The target was a cupin domain-containing protein from Actinomycetes; the sequence used may represent a single domain. Its binding site comprised a short strand available for backbone pairing and the loops around it.

Target sequence: MTHHVIRRAADATFAVPPQLPYGSTGFTRRTVVDEEDGSVHTGFGVCELTPDGAIGAHVHSYEESFHLLAGTVILDTPEGSYLLEEGDYGLLPTGVPHAWRGAGDTAARWADMLAPV

Starting 65-residue minibinder: MTEKEYEEKKKKVEKNFKELFELLKNGYTEEELEKVRERLKSYPDIMADLFIDKDGNYFIFEDRR

A model of the two together, with the target as the first chain:
């Protein structure tokens, strides 16, 4: 049995997640690595949000790291709102509420990495 | 993990999410927030999201790994 998984970007399919925070629109996500691939601890995906889209407020029981791949997006937190640009990255710890809003003229795309604490 | 054990842990995560929401709504110290965050870290088997609406209702969704 193999112990590794390789995914090709050309085979990626972005879809609207079956469960979304209230007020979400214009959001799709591609799961890259998850439990179905045999991952015990991590999830990894790529998010896409249209300029007029939003991901409603939510909180994780796990940690989320992210890295912008293209475009711009606004991350709203209790401490403030951050306009994120290509190359920006960060961490959303367990228990930190946040939301995302589209910005700019083109869709934002970012990787997210999810892990249990 | 049995289904019963999972549901028990899920209920504890739900309780901690409710406590977290009340802190965020009513005002909090950094110490209070960290205490709830530390308790949530004791349930690594439960990877869940809390979705919050403007009326103070929430929904918890399980496992995103």
């Amino acid at each position: 049995m193999t112990h590794h998984v390789i995914r090709r970007a050309a085979d990626a399919t972005f879809a609207v997640p079956p469960q979304l925070p209230y007020g979400s629109t214009g959001f799709t996500r591609r799961t890259v690595v998850d439990e179905e691939d045999g991952s015990v601890h991590t999830g990894f995906g790529v998010c896409e949000l249209t300029p007029d889209g939003a991901i409603g407020a939510h909180v994780h029981s796990y940690e989320e790291s992210f890295h912008l791949l293209a475009g711009t997006v606004i991350l709203d937190t209790p401490e403030g709102s951050y306009l994120l640009e290509e190359g920006d990255y960060g961490l959303l710890p367990t228990g930190v509420p946040h939301a995302w809003r589209g910005a700019g003229d083109t869709a934002a795309r970012w990787a997210d990495m999810l892990a249990p604490v | 993990m049995t289904e019963k054990e999972y549901e028990e842990k899920k209920k504890k995560v739900e309780k901690n999410f409710k406590e977290l929401f009340e802190l965020l709504k009513n005002g909090y110290t950094e110490e209070e927030l960290e205490k709830v965050r530390e308790r949530l870290k004791s349930y690594p088997d439960i990877m869940a999201d809390l979705f919050i609406d403007k009326d103070g209702n929430y929904f918890i969704f399980e496992d995103r790994r």

The binder's first strand paired with the target along Ala57 to Ser61, while its two helices lay against the target loop from Thr94 to Pro97. All structures and outcomes described here were computed, and none was checked by experiment. Each mutant was compared with the parent, meaning the best design at that point.

## Position 20 in the first helix

The edit L20I was expected to enhance affinity and was carried forward. Leucine had touched only target Gly95, whereas isoleucine also reached Pro97, and neighbouring binder Phe21 gained contacts with target His58, Val59 and Pro97. Branching nearer the backbone may have seated the helix better, outweighing interactions lost at target Thr94 and His60.

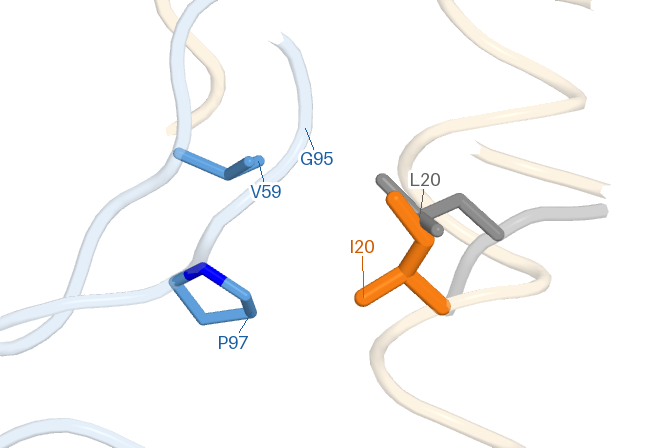
L20I beside target Val59, Gly95 and Pro97, with the old side chain gray, the new one orange and target residues blue. Only one of the repeated predictions is pictured each time, with dashes for its possible hydrogen bonds; the text goes by what most predictions agree on, which may be fewer bonds.

## Tryptophan and lysine at positions 17 and 61

Together, F17W and F61K were far inferior by the score. Binder Phe17 had rested on target Val59, His60 and Ser61, and binder Phe61 on target Gln19. The mutant could not be placed reliably, so crowding by tryptophan and loss of the ring at position 61 remained possibilities only.

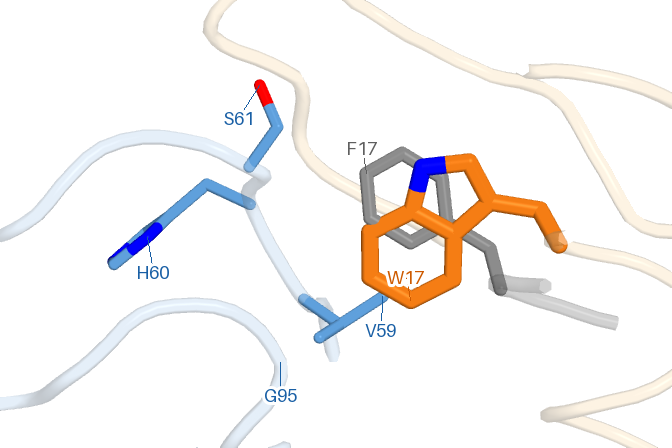
F17W laid onto the parent's pose, with target Val59, His60, Ser61 and Gly95.

## Leucine at position 17

The F17L mutant was predicted to bind much more tightly and became the parent. Leucine kept the contacts with target Val59, His60 and Ser61. Binder Leu50 now reached target Val59, binder Phe21 met target Ala57, and binder Arg37 moved its hydrogen bond from the backbone of target Thr94 to that of Gly95. The smaller side chain probably let its neighbours settle closer.

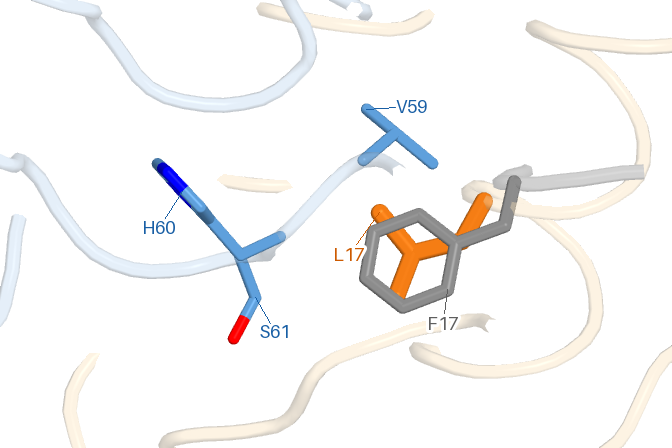
F17L with target Val59, His60 and Ser61.

## Position 41 in the second helix

K41L was expected to reduce affinity greatly. Leucine retained lysine's contact with target Thr94 and added Val117, although binder Leu17 lost touch with target Ser61. These small shifts did not readily explain so large a penalty.

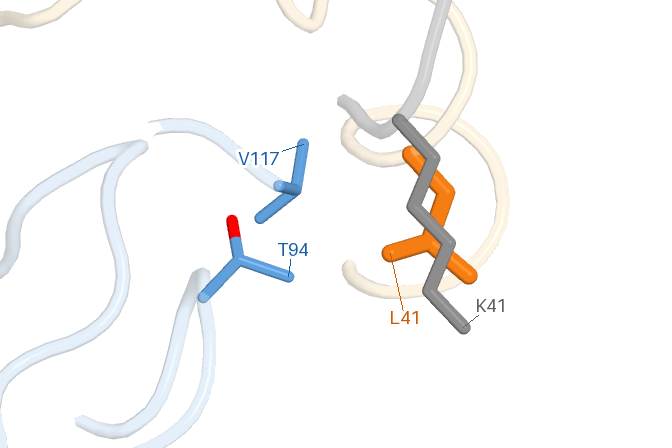
K41L with target Thr94 and Val117.

## Loop position 47

Much weaker binding was predicted for M47K. Methionine had nestled against target Tyr62, Leu114, Ala115 and Pro116, of which lysine kept only Tyr62, and both binder helices lost interactions too. This largely nonpolar patch probably suited a flexible, uncharged side chain better than one whose charge is costly to remove from water.

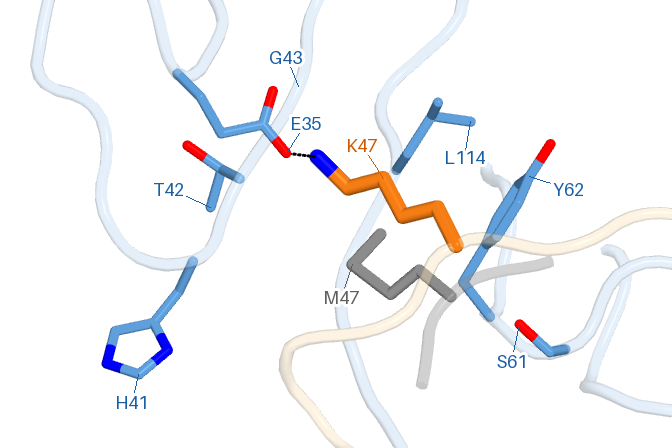
M47K with target residues including His41, Ser61, Tyr62 and Leu114.

## Positions 62 and 63

The double mutant E62D and D63L was superior by the score, and both edits were kept. Binder residue 62, in the second strand, had no stable target contact in either form. In the following loop, Asp63 had only grazed target Tyr62 and Leu114, whereas Leu63 lay against Tyr62. Hydrophobic contact with the ring was a plausible benefit, but neither edit was tested alone.

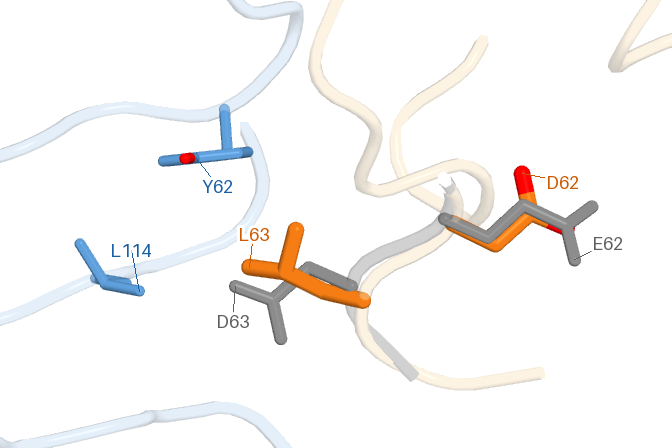
E62D and D63L with target Tyr62 and Leu114.

## Leucine at position 20

The reversion I20L was predicted to bind much more weakly. Leucine kept target Gly95 but gave up Pro97, and binder Arg37 lost its hydrogen bond to target Gly95. Contacts with target His60 and Thr94 also lapsed. Because leucine and isoleucine are isomers, the result pointed to shape rather than size.

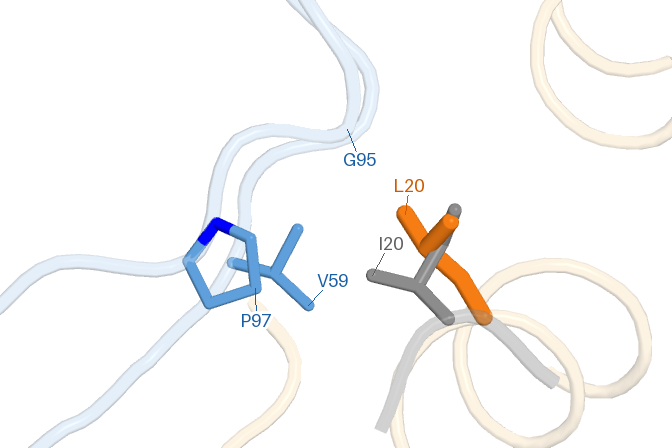
I20L with target Val59, Gly95 and Pro97.

## Arginine and histidine at positions 17 and 61

Combining L17R with F61H was expected to reduce affinity sharply. In the parent, these positions had met target Val59 to Ser61 and Gln19, respectively; the mutant yielded no dependable binding geometry. Burying arginine beside the paired strands may have been costly, although its effect could not be separated from the histidine's.

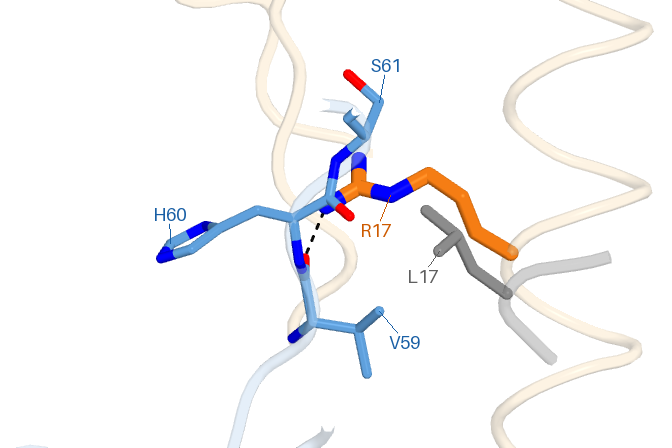
L17R with target Val59, His60 and Ser61.

## Position 24 in the first helix

L24V left the score essentially unchanged, and the parent was retained. Valine touched target Pro78 and Pro97 just as leucine had, suggesting that a shorter nonpolar side chain was enough to reach these rings.

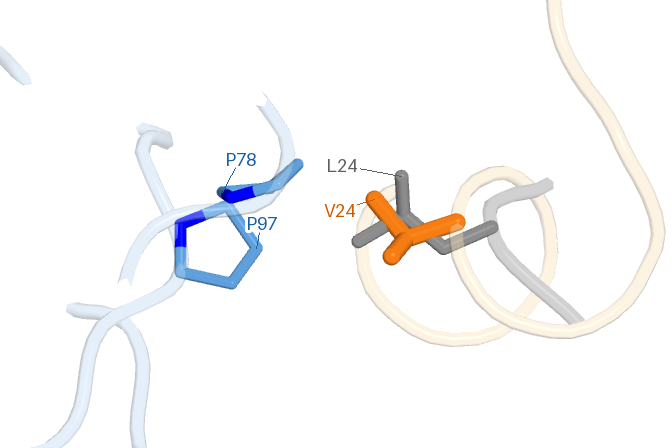
L24V with target Pro78 and Pro97.

## Strand positions 48 and 52

The mutant carrying A48Q and I52M proved far inferior by the score. Both positions kept their backbone hydrogen bonds, to target Ser61 and Tyr22 respectively. A few contacts appeared elsewhere, but binder Arg37 lost its bond to target Gly95. The new side chains may have disturbed the surrounding packing, though neither could be singled out.

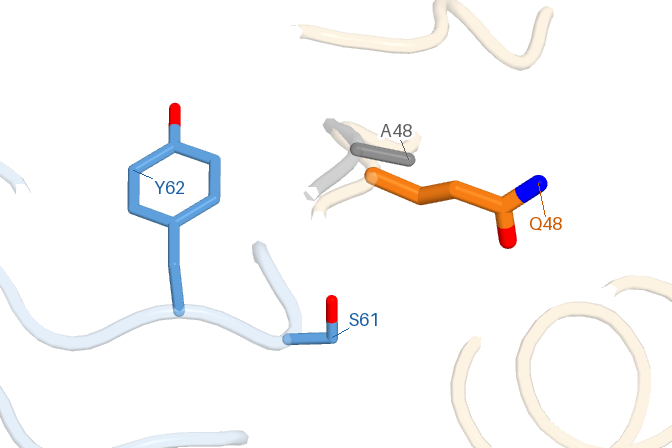
A48Q with target Ser61 and Tyr62.

## Position 40 in the second helix

A large reduction in affinity was expected from L40N. Leucine had merely brushed target Ser61, Thr94, Gly95 and Val117, whereas asparagine formed a hydrogen bond to Thr94. The contacts therefore did not account for the loss. Leucine may have supported the binder's own core, and asparagine is also a poorer helix former.

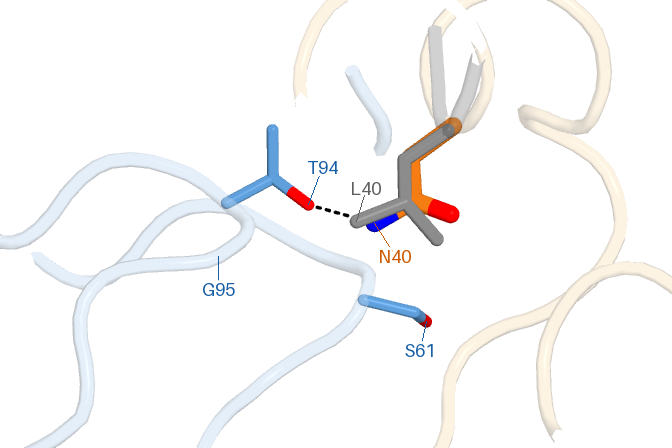
L40N with target Ser61, Thr94 and Gly95.

## Strand positions 50 and 51

With L50Q and F51V, the binder was predicted to bind far more weakly. Leu50 had both paired with and leaned against target Val59, while Phe51 had spanned target Gln19, Leu20, Pro21 and His58. No trustworthy complex emerged for the mutant. Both edits removed nonpolar surface from the middle of the interface, so either could have contributed.

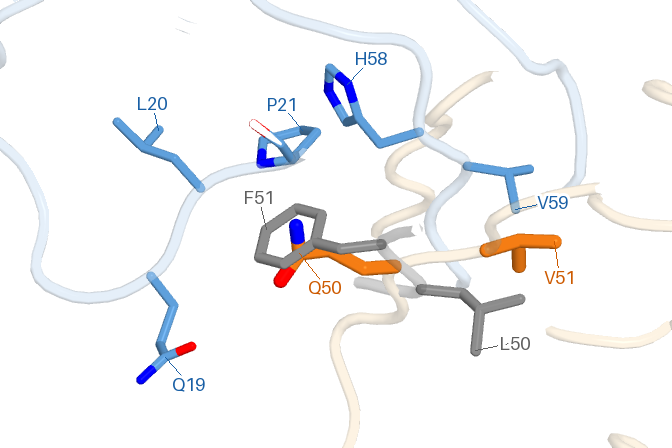
L50Q and F51V laid onto the parent's pose, with target Gln19, Leu20, Pro21, His58 and Val59.

## Position 21 in the first helix

F21N made no appreciable difference to predicted affinity and was not adopted. Phenylalanine had covered target Ala57, His58, Val59 and Pro97, whereas asparagine scarcely reached Val59 and Pro97. The contacts did not explain this tolerance, a reminder that a broad footprint need not mean a large contribution.

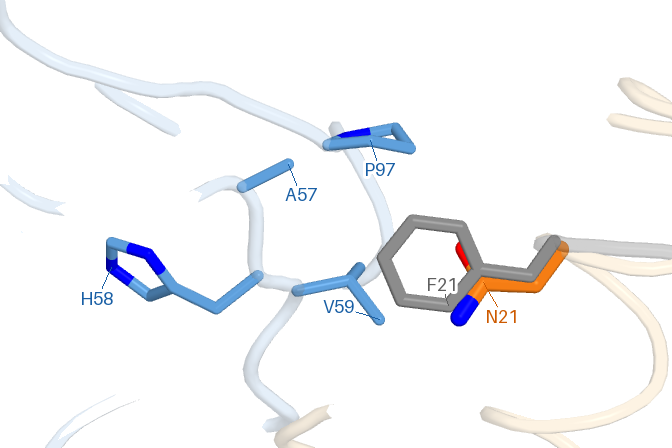
F21N with target Ala57, His58, Val59 and Pro97.

## Loop position 44

P44R was inferior by the score. Arginine preserved the contact with target Val117; elsewhere, binder Phe61 gained target Pro18 and binder Lys41 lost target Thr94. Proline restricts backbone motion and may have helped to shape the loop leading into the first strand.

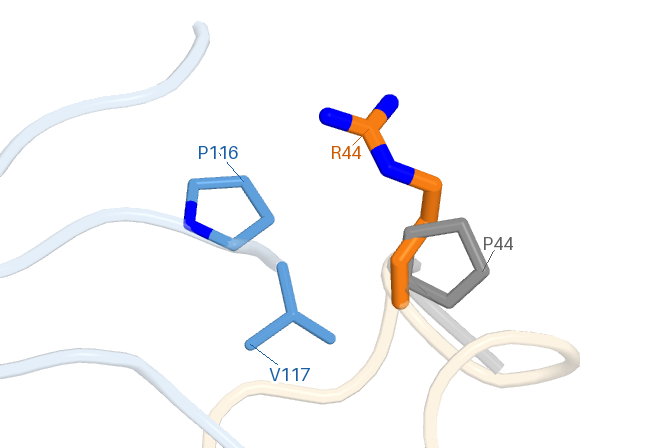
P44R with target Pro116 and Val117.

## Positions 37 and 64

The pair R37P and R64T was expected to reduce affinity substantially. Binder Pro37 still touched target Gly95 but lacked arginine's hydrogen bond, and may have strained the second helix. Binder Arg64, in the terminal loop, had formed a salt bridge with target Glu35 and hydrogen bonds to the backbone of Ser39 and Thr42; threonine only skimmed Glu35. Two polar anchors thus disappeared together, leaving their shares unresolved.

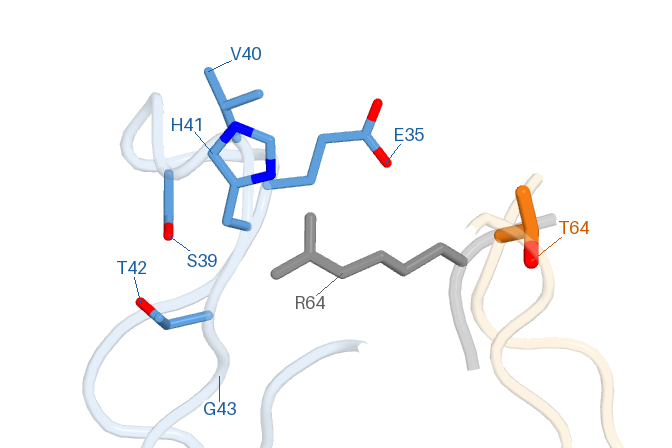
R64T with target Glu35 and Ser39 to Gly43.

## Valine at position 17

For L17V, the prediction was much weaker binding. Valine held target Val59 but no longer reached His60 or Ser61. Binder Leu50 also lost its side-chain contact with target Val59, and binder Arg37 its bond to target Gly95. Valine was apparently too short to fill the space that leucine occupied.

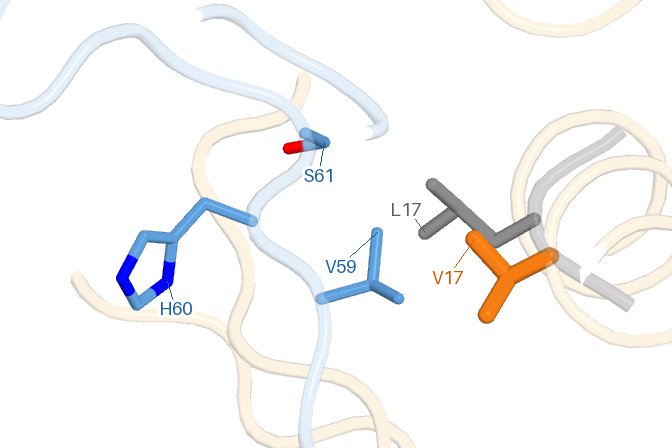
L17V with target Val59, His60 and Ser61.

## Serine at position 20

I20S was about level with the parent by the score, so isoleucine stayed. Serine maintained the contact with target Pro97 and replaced packing against Gly95 with a hydrogen bond to its backbone, while binder Arg37 switched to the backbone of target Thr94. Isoleucine and serine both reached Pro97 and leucine did not, suggesting that fit against this loop mattered more than hydrophobicity.

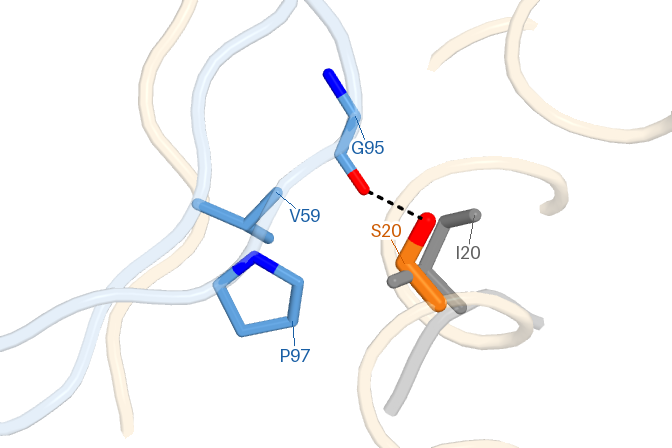
I20S with target Val59, Gly95 and Pro97.

## Phenylalanine at position 17

The reversion L17F was expected to reduce affinity markedly. Phenylalanine contacted target Val59, His60 and Ser61 as leucine had, but binder Leu50 ceased to pack against target Val59, and binder Arg37 lost its bond to target Gly95. This mirrored F17L and supported the inference that the ring's bulk displaced neighbouring interactions.

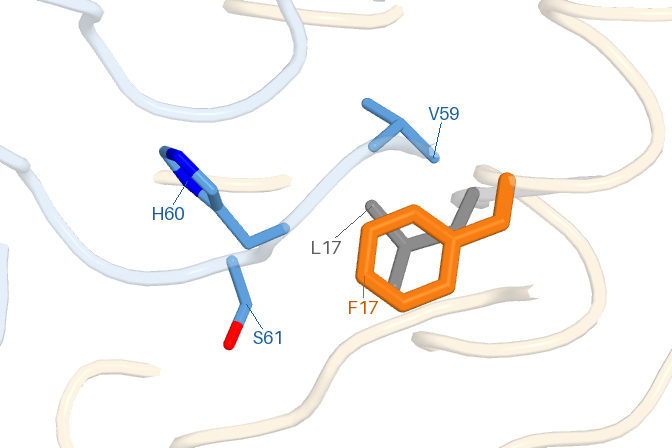
L17F with target Val59, His60 and Ser61.

## The resulting design and the target's preferences

The best design carried F17L, L20I, E62D and D63L. It was far superior to the starting binder by the score, and its interface was modelled with confidence.

Final sequence: MTEKEYEEKKKKVEKNLKEIFELLKNGYTEEELEKVRERLKSYPDIMADLFIDKDGNYFIFDLRR

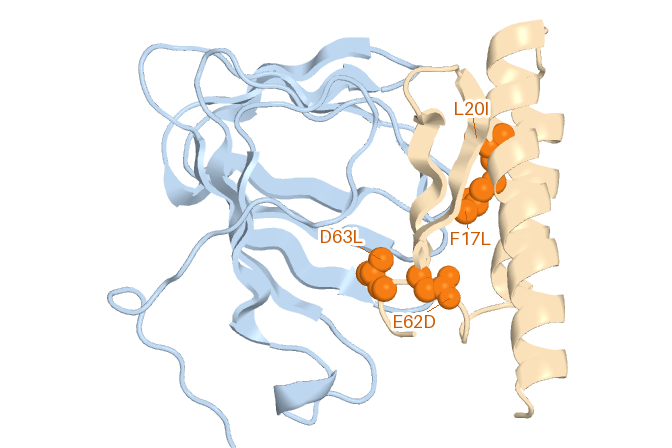
The final complex, with the target pale blue, the binder pale orange and side chains differing from the start as orange spheres.

The predictions favored a binder strand paired through positions 48 and 50 with target Ser61 and Val59, flanked by closely fitted side chains. Single edits supported leucine at binder position 17, over both phenylalanine and valine, and uncharged methionine at 47 against target Tyr62 and Leu114 to Pro116. Binder position 20 did best with a residue engaging both target Gly95 and Pro97, whether isoleucine or serine. Paired edits gave less direct support for nonpolar Leu50, Phe51 and Leu63 in the binder, and for its hydrogen-bonding Arg37 and Arg64.

Binder positions 21 and 24 tolerated the smaller residues tried, whereas Leu40, Lys41 and Pro44 were better retained despite their modest contacts. The predictions argued against oversized or undersized side chains at 17, leucine at 20, a positive charge at 47, and trading nonpolar Leu40 for a hydrogen bond.